The target is PTS sugar transporter subunit IIA from Acholeplasmataceae.

Target sequence: MNIFKETHIYLDLAIENKQALFNFIGDELKKLGRVTESKDFVRALNKRESEISTGIGDGLAIPHALDTSVLFPTVLYMRLKEPIAYEALDQKPVQEIFSIAMPNSYQKEHLEILSKIANLYLDDATKEALQAANTASKVYQLLSKTLK

Starting binder sequence: MLKINVEGLSKEEREELKKELREEVKETANELMEELLEIFDKYPSRKVAKAIDLIIVEIYREALEIKKEIEERV

Predicted structure:
């Protein structure tokens, strides 16, 4: 089961705030057959977020959780039409989101994916190519090897 | 805080130094992550995984700050 697919990519999303983003993530994961219940995964996202913000900095957030509601490891990529307030660690608004959903038994894989996404974002050439990509196909081409 | 003297460097030399320093930041962050994952291999508990999760977030936040300092100071 692929953790990342072209159907996991959302460009130009209109999202009003952080809670609306989490609700969107839960609902889309349910539609994709990746979680048993949207509300349960949203609760897991909020629980993780309450510990230390997942707004990494420079417009990136990585809302993530392991939860019993997750059936299959999943990564979503979302680019917002307008930045939103997120209480990020650098206090800047967020416009790019990778979300990670993992079954509870996938703790190492969870940490590996979190690391891979952060490393990708530290690579200037890849980050710039990703931000310039305007189609889900191009975004998928840029990310699929890293997120496989 | 980076303490790098760039006096006497051409614009081209400063750009090359920036590139090298940014790559070093990325490589260092990756090495720290590999060490953290090895710690999880030795102590595979939920508590250790939670601690590593939080440390990962801080490592990448700091890496981004250092990259910003490189752009500003070099």
């Amino acid at each position: 089961m692929n953790i990342f697919k072209e159907t996991h990519i959302y460009l130009d999303l209109a999202i009003e705030n952080k809670q609306a983003l989490f609700n969107f993530i839960g609902d889309e994961l349910k539609k994709l057959g990746r979680v048993t219940e949207s509300k349960d995964f949203v609760r897991a996202l909020n629980k993780r977020e309450s510990e230390i913000s997942t707004g990494i900095g420079d417009g990136l957030a990585i809302p993530h959780a392991l939860d019993t509601s997750v059936l299959f490891p999943t990564v979503l990529y979302m680019r917002l039409k307008e930045p939103i307030a997120y209480e990020a660690l650098d206090q800047k608004p967020v416009q790019e989101i990778f979300s990670i959903a993992m079954p509870n038994s996938y703790q190492k894989e969870h940490l590996e994916i979190l690391s891979k996404i952060a490393n990708l974002y530290l690579d200037d050439a890849t980050k710039e190519a990703l931000q310039a990509a305007n189609t889900a196909s191009k975004v998928y081409q840029l990310l699929s090897k890293t997120l496989k | 805080m980076l303490k790098i003297n760039v006096e006497g460097l051409s614009k081209e030399e400063r750009e090359e130094l920036k590139k090298e320093l940014r790559e070093e930041v990325k490589e260092t962050a990756n090495e720290l992550m590999e060490e953290l994952l090895e710690i999880f291999d030795k102590y595979p508990s939920r508590k250790v995984a939670k601690a590593i999760d939080l440390i990962i977030v801080e490592i990448y936040r700091e890496a981004l700050e250092i990259k910003k300092e490189i752009e500003e100071r070099v």

Every structure and binding outcome described here is predicted by a model, and none has been measured.

## Candidate 1: R22A, V57T, R61Q, K67E

Together, R22A, V57T, R61Q and K67E likely make the binder looser than the starting design. Binder R22 and K67 both form salt bridges with target D124. A22 gives up its bridge, while E67 sets a negative charge beside that aspartate. T57 gains a hydrogen bond to target R48, and Q61 bonds to the backbone of target S53 and G55, but these gains apparently cannot offset the lost charge pairing. The starting design is kept.

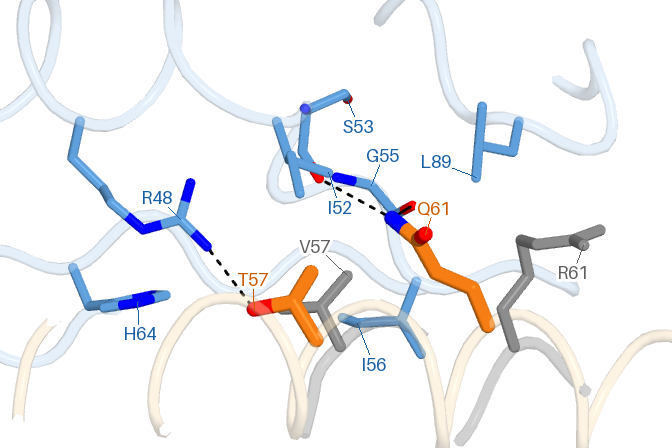
R61Q and V57T near target R48, S53, G55, I56 and L89, with old side chains gray, new ones orange and target residues blue. Each close-up shows one of several predicted models, with close polar atoms joined by dashes; the text goes by what most predictions agree on, which may be fewer bonds.

## Candidate 2: L64F

There is reason to expect that L64F makes binding neither stronger nor weaker. The ring keeps the leucine's contacts with target I56, G57 and L122 and extends to D58 and Y121. Meanwhile, binder K67 trades its hydrogen bond to the target L122 backbone for a salt bridge with target D58. The site seems to accommodate extra bulk without rewarding it, and L64 stays.

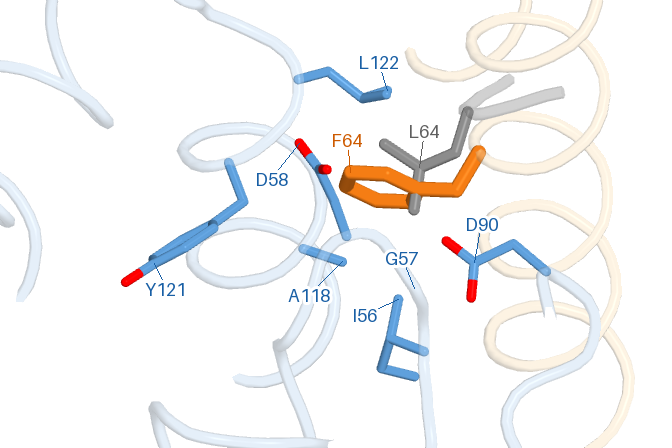
L64F among target I56, G57, D58, Y121 and L122.

## Candidate 3: L37Q, I52H, D53Y, L64N

For predicted binding, the combination of L37Q, I52H, D53Y and L64N is strongly detrimental. Binder D53 forms a salt bridge with target R48 and a hydrogen bond with target H64, and tyrosine loses both, despite making new contacts. Q37 loses touch with target L111, though H52 retains it. N64 exchanges nonpolar packing for a hydrogen bond to target D58. Lost charge pairing and lost hydrophobic contact may both contribute, and the candidate is dropped.

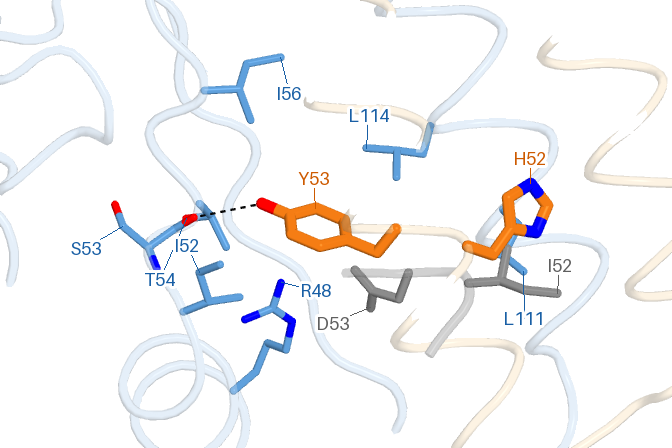
D53Y and I52H near target R48, I52, S53, L111 and L114.

## Candidate 4: L37G, S45P, R46Q, I56D

Computationally, the binder carrying L37G, S45P, R46Q and I56D compares unfavorably with the best design so far. G37 has no side chain to cover target L111. D56 pairs with target R48 but puts a carboxylate against target L114, where isoleucine offered a nonpolar surface. These changes seem more consequential than P45 settling against target Q107 or Q46 losing marginal contacts. None is retained.

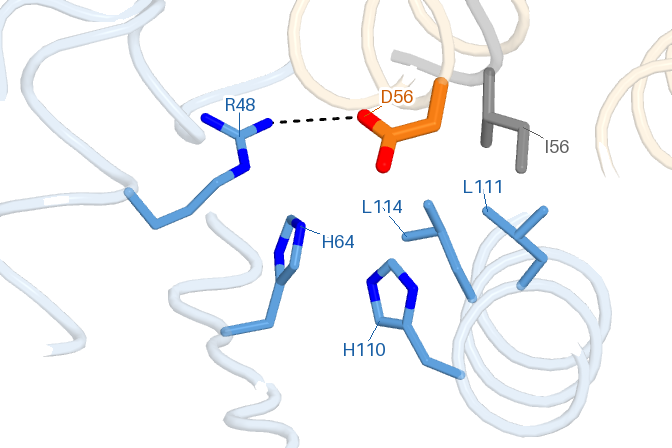
I56D near target R48, L111 and L114.

## Candidate 5: N30A

N30A likely makes the binder tighter than the best design so far. Asparagine at this site in the binder's first helix rests against target N119, which alanine only grazes. Nearby, binder M33 gains contact with target A118 and binder L37 with target K108, although binder I56 and L64 each lose a partner. Alanine favors helices, and its small size may let the neighboring side chains seat better. N30A is carried forward.

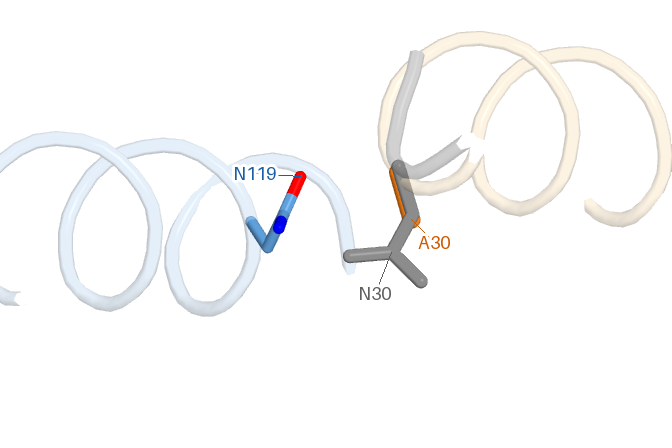
N30A beside target N119.

## Candidate 6: I56E

There is reason to expect that I56E makes binding weaker. Binder I56 lies against target L114 and S115, whereas glutamate merely brushes these and L111. A carboxylate is costly to strip of water, and leucines offer it nothing in return. With the aspartate in candidate 4, this isolated substitution suggests that the site needs a nonpolar side chain. I56 stays.

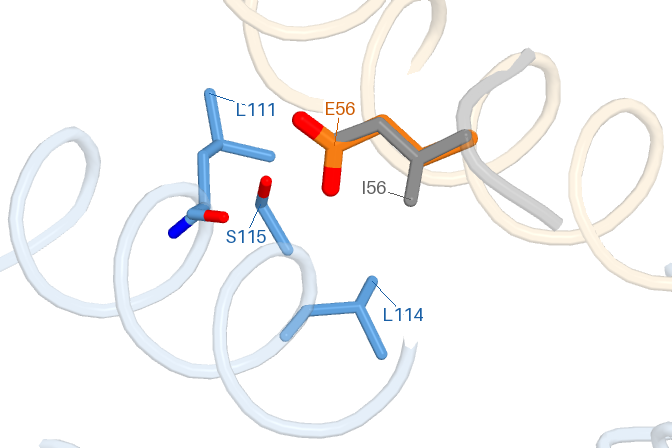
I56E near target L111, L114 and S115.

## Candidate 7: K50Y, I56T, V57Q, Y60E

In the prediction, the set K50Y, I56T, V57Q and Y60E is highly detrimental to binding. Binder Y60 spans target I56, A118, Y121 and L122, but E60 holds none of them, and T56 also disengages. Y50 loses the salt bridge to target E51, Q57 moves from target I56 to I52, and the whole binder shifts position. Removing so much nonpolar surface from the second helix probably unseats it. The candidate is discarded.

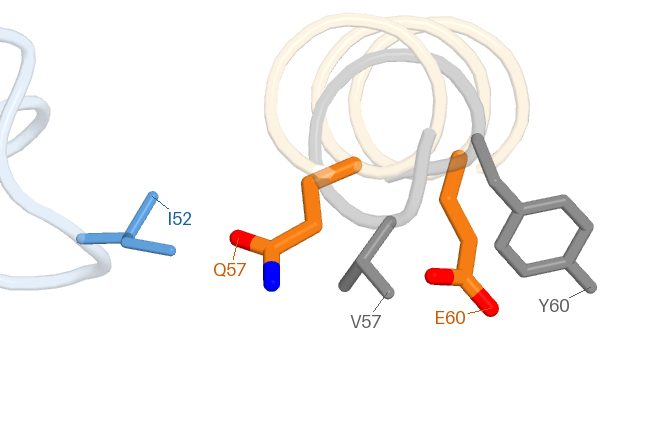
Y60E and V57Q with target I52, with the old binder superimposed on the new pose.

## Candidate 8: E34Q

Computationally, the binder carrying E34Q binds comparably to the best design so far. Neither side chain makes lasting contact with the target, so removing the charge presumably leaves the interface undisturbed. E34 is kept.

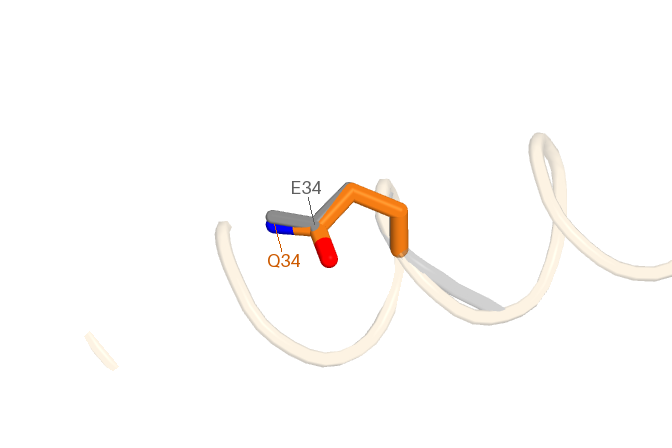
E34Q, with no target residue near enough to be drawn.

## Candidate 9: M33F, F40Y, Y60F, R61Q

Together, M33F, F40Y, Y60F and R61Q likely yield a tighter binder than the best design so far. F33 adds target N119 to the methionine's contacts with S115 and A118, while Y40 keeps target Q107, K108 and L111. F60 retains the tyrosine's partners and also reaches target L60 and I62, nonpolar residues that plausibly suit a ring without a hydroxyl. Q61 adds target I56 to its contact with L89.

Broader packing is a reasonable explanation, but no single substitution can take the credit, and R61Q also appears in the less favorable candidate 1. All four are carried forward.

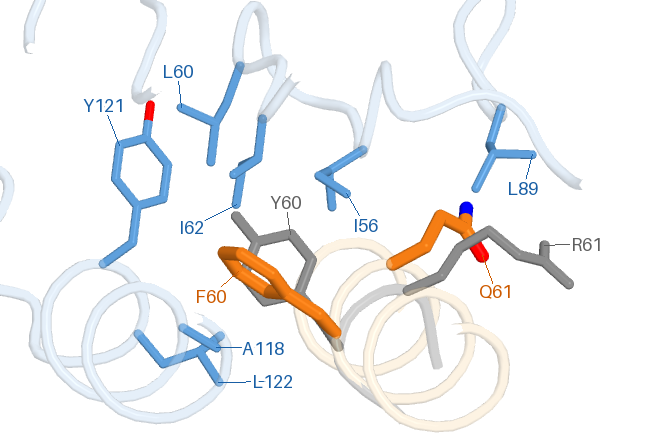
Y60F and R61Q among target I56, L60, I62, L89, A118, Y121 and L122.

## Candidate 10: A30P, I52R, D53M, L64F

There is reason to expect that A30P, I52R, D53M and L64F make binding much weaker. The binder cannot be placed reliably on the target, so there are no new contacts to interpret. On chemical grounds, proline may disrupt the first helix, arginine puts charge where the binder meets target L111, and methionine cannot form a salt bridge with target R48. L64F, neutral by itself earlier, is the least suspect. The set is dropped.

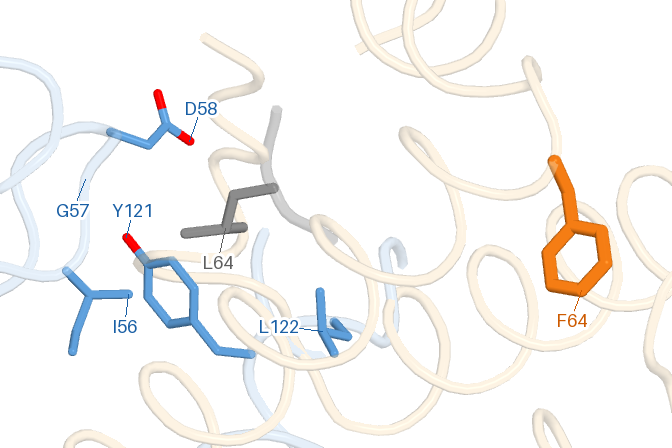
L64F near target I56, G57, D58, Y121 and L122, with the variant superimposed on the earlier design's pose.

## Candidate 11: A30L, L37V, K50E, D53N

For modelled binding, the combination of A30L, L37V, K50E and D53N is detrimental. N53 forms a hydrogen bond with target H110 in place of the aspartate's bonds to R48 and H64. E50 loses the salt bridge to target E51, V37 touches target K108 instead of L111 and E112, and L30 restores bulk against target N119. Any of these could contribute, and none is adopted.

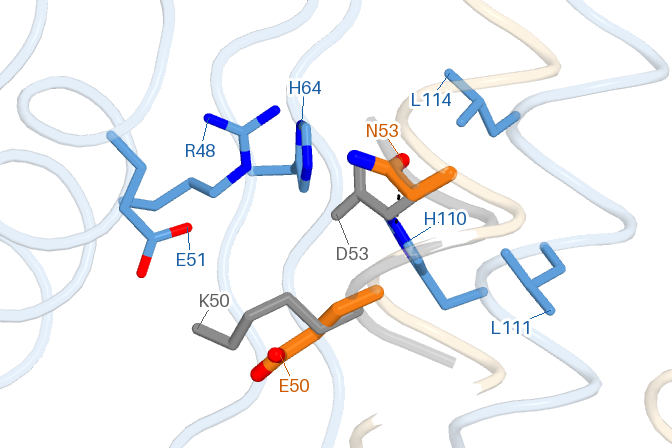
D53N and K50E near target R48, E51, H64 and H110.

## Candidate 12: V57M

Computationally, the binder carrying V57M is on a par with the best design so far. Methionine keeps the valine's contact with target I56 and stretches to T54 and H64. The cost of immobilizing a more flexible side chain may cancel the benefit of its reach. V57 stays.

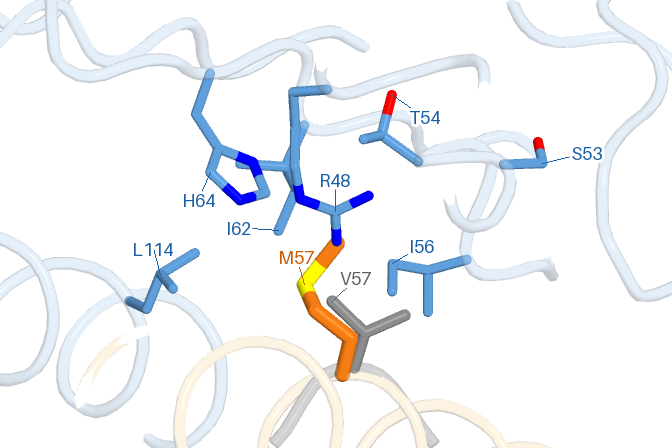
V57M near target T54, I56 and H64.

## Candidate 13: R22I, K26R, L37F, Y40H

Together, R22I, K26R, L37F and Y40H likely make the binder far looser than the best design so far. I22 cannot pair with target D124, and R26, though still positive, lacks the lysine's salt bridge to target D123. F37 adds contact with target S115, while H40 loses target Q107. As in candidate 1, weakened pairing with the target's aspartates is a plausible cause, though it may not account for so large a decline. The candidate is rejected.

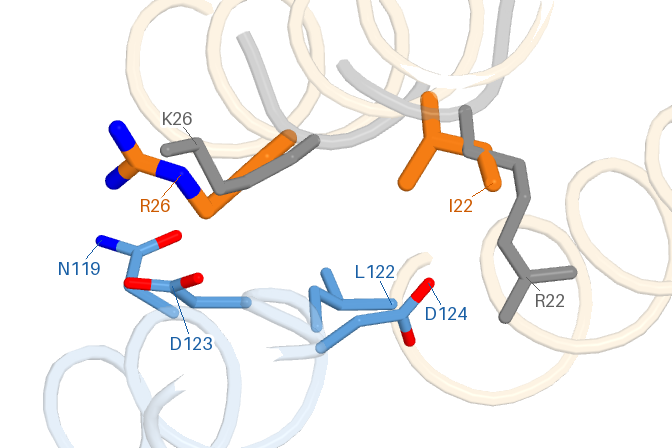
K26R and R22I near target L122, D123 and D124.

## Candidate 14: L37K, K50R, E65R, K68Q

There is reason to expect that L37K, K50R, E65R and K68Q leave binding about as strong as before. K37 preserves the leucine's contacts, probably through its hydrocarbon stem, and adds a salt bridge to target E112 and a hydrogen bond to target S115. R50 still pairs with target E51, R65 stays clear of the target, and Q68 removes a positive charge near target K92. These apparent gains bring no net advantage, perhaps because water competes for exposed polar groups. None is carried forward.

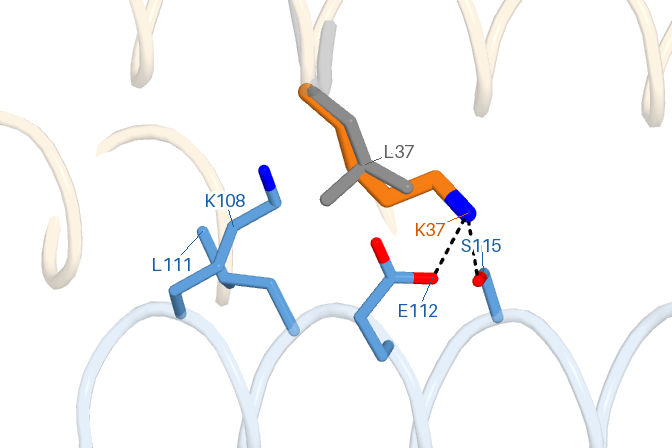
L37K among target K108, L111, E112 and S115.

## Candidate 15: K26T

As far as predicted binding goes, K26T is neutral. Threonine gives up the salt bridge to target D123 but stays against target L122 and forms a hydrogen bond to its backbone. Binder E23 also no longer lies near the like-charged D123. The bridge thus appears replaceable, which makes its loss alone a poor explanation for candidate 13. K26 is kept.

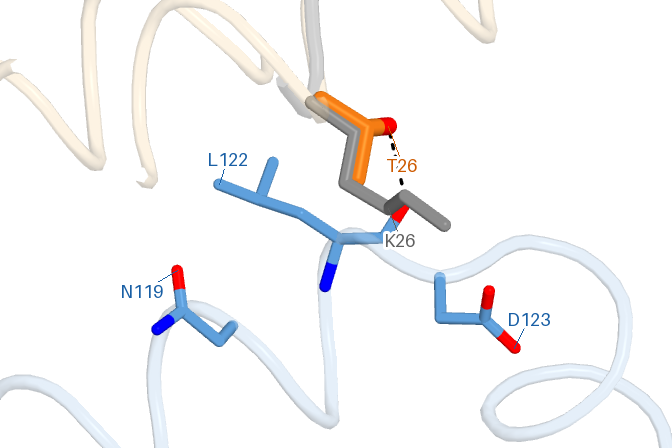
K26T near target N119, L122 and D123.

## Candidate 16: L37V, R46Q, K50E, E58L

Computationally, the binder carrying L37V, R46Q, K50E and E58L performs comparably to the best design so far. V37 again shifts to target K108, and E50 again loses target E51. Q46 only skims target Q107, while L58 touches target I52 as glutamate does. Unless the other changes compensate, L37V and K50E are tolerated, which points to A30L, D53N or both as the liability in candidate 11. The best design so far is unchanged.

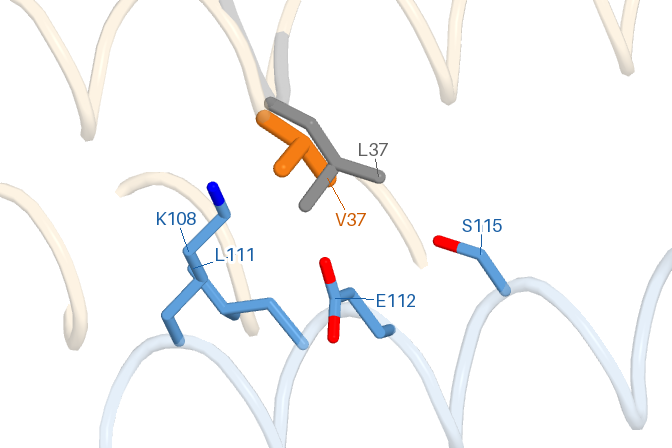
L37V near target K108, L111, E112 and S115.

## Candidate 17: K50H

K50H likely makes the binder neither tighter nor looser. Histidine still touches target E51 but forms no salt bridge. In agreement with candidate 16, this charge pair seems to contribute little. K50 stays.

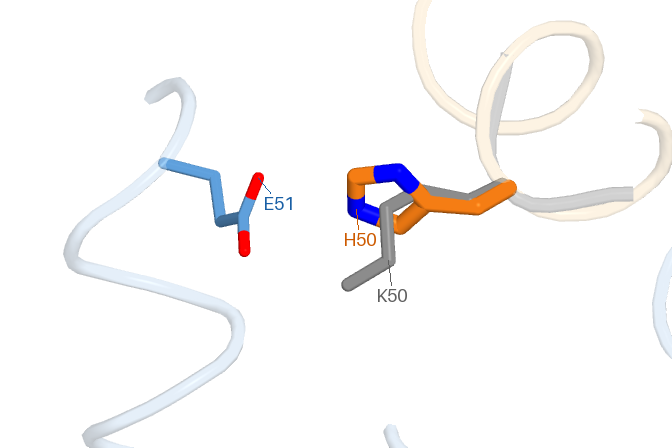
K50H beside target E51.

## What the target wants from a binder

The best design overall is candidate 9, which carries N30A, M33F, F40Y, Y60F and R61Q. It is predicted to bind far better than the starting design, with a confidently modelled interface.

Final binder sequence: MLKINVEGLSKEEREELKKELREEVKETAAELFEELLEIYDKYPSRKVAKAIDLIIVEIFQEALEIKKEIEERV

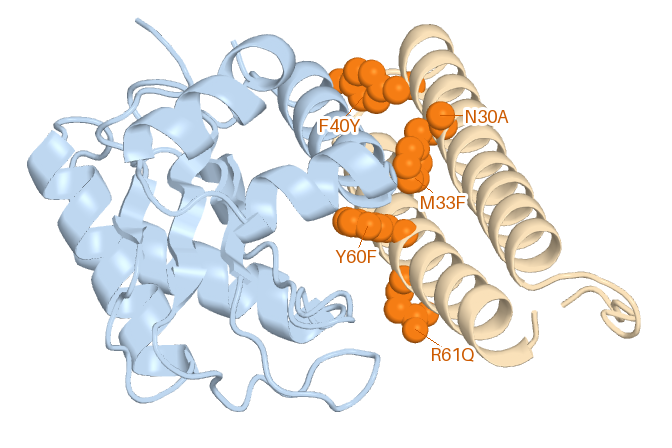
The final complex, with the target pale blue, the binder pale orange and side chains that differ from the start shown as orange spheres.

The predictions favor a nonpolar face on the binder's second helix. Binder I52 and I56 cover target L111 and L114, F60 reaches among target I56, L60, I62, A118, Y121 and L122, and L64 lies against target Y121 and L122. On the first helix, they favor a small alanine at position 30. Binder F33, Y40 and Q61 belong to the preferred design, although their benefit is seen only as a group with F60.

The charges most worth keeping appear to be binder D53, facing target R48 and H64, and binder R22 and K67, facing target D124. Every candidate that replaces one of them fares worse, though always alongside other substitutions. Binder positions 26, 34, 37, 50 and 57 accept at least some alternatives, and extra contacts at 57 or 64 bring no predicted gain.

The predictions argue most directly against an acidic side chain at binder position 56. With less certainty, they also disfavor charged or small polar residues elsewhere on the nonpolar face, a negative charge beside target D124, and proline within the first helix.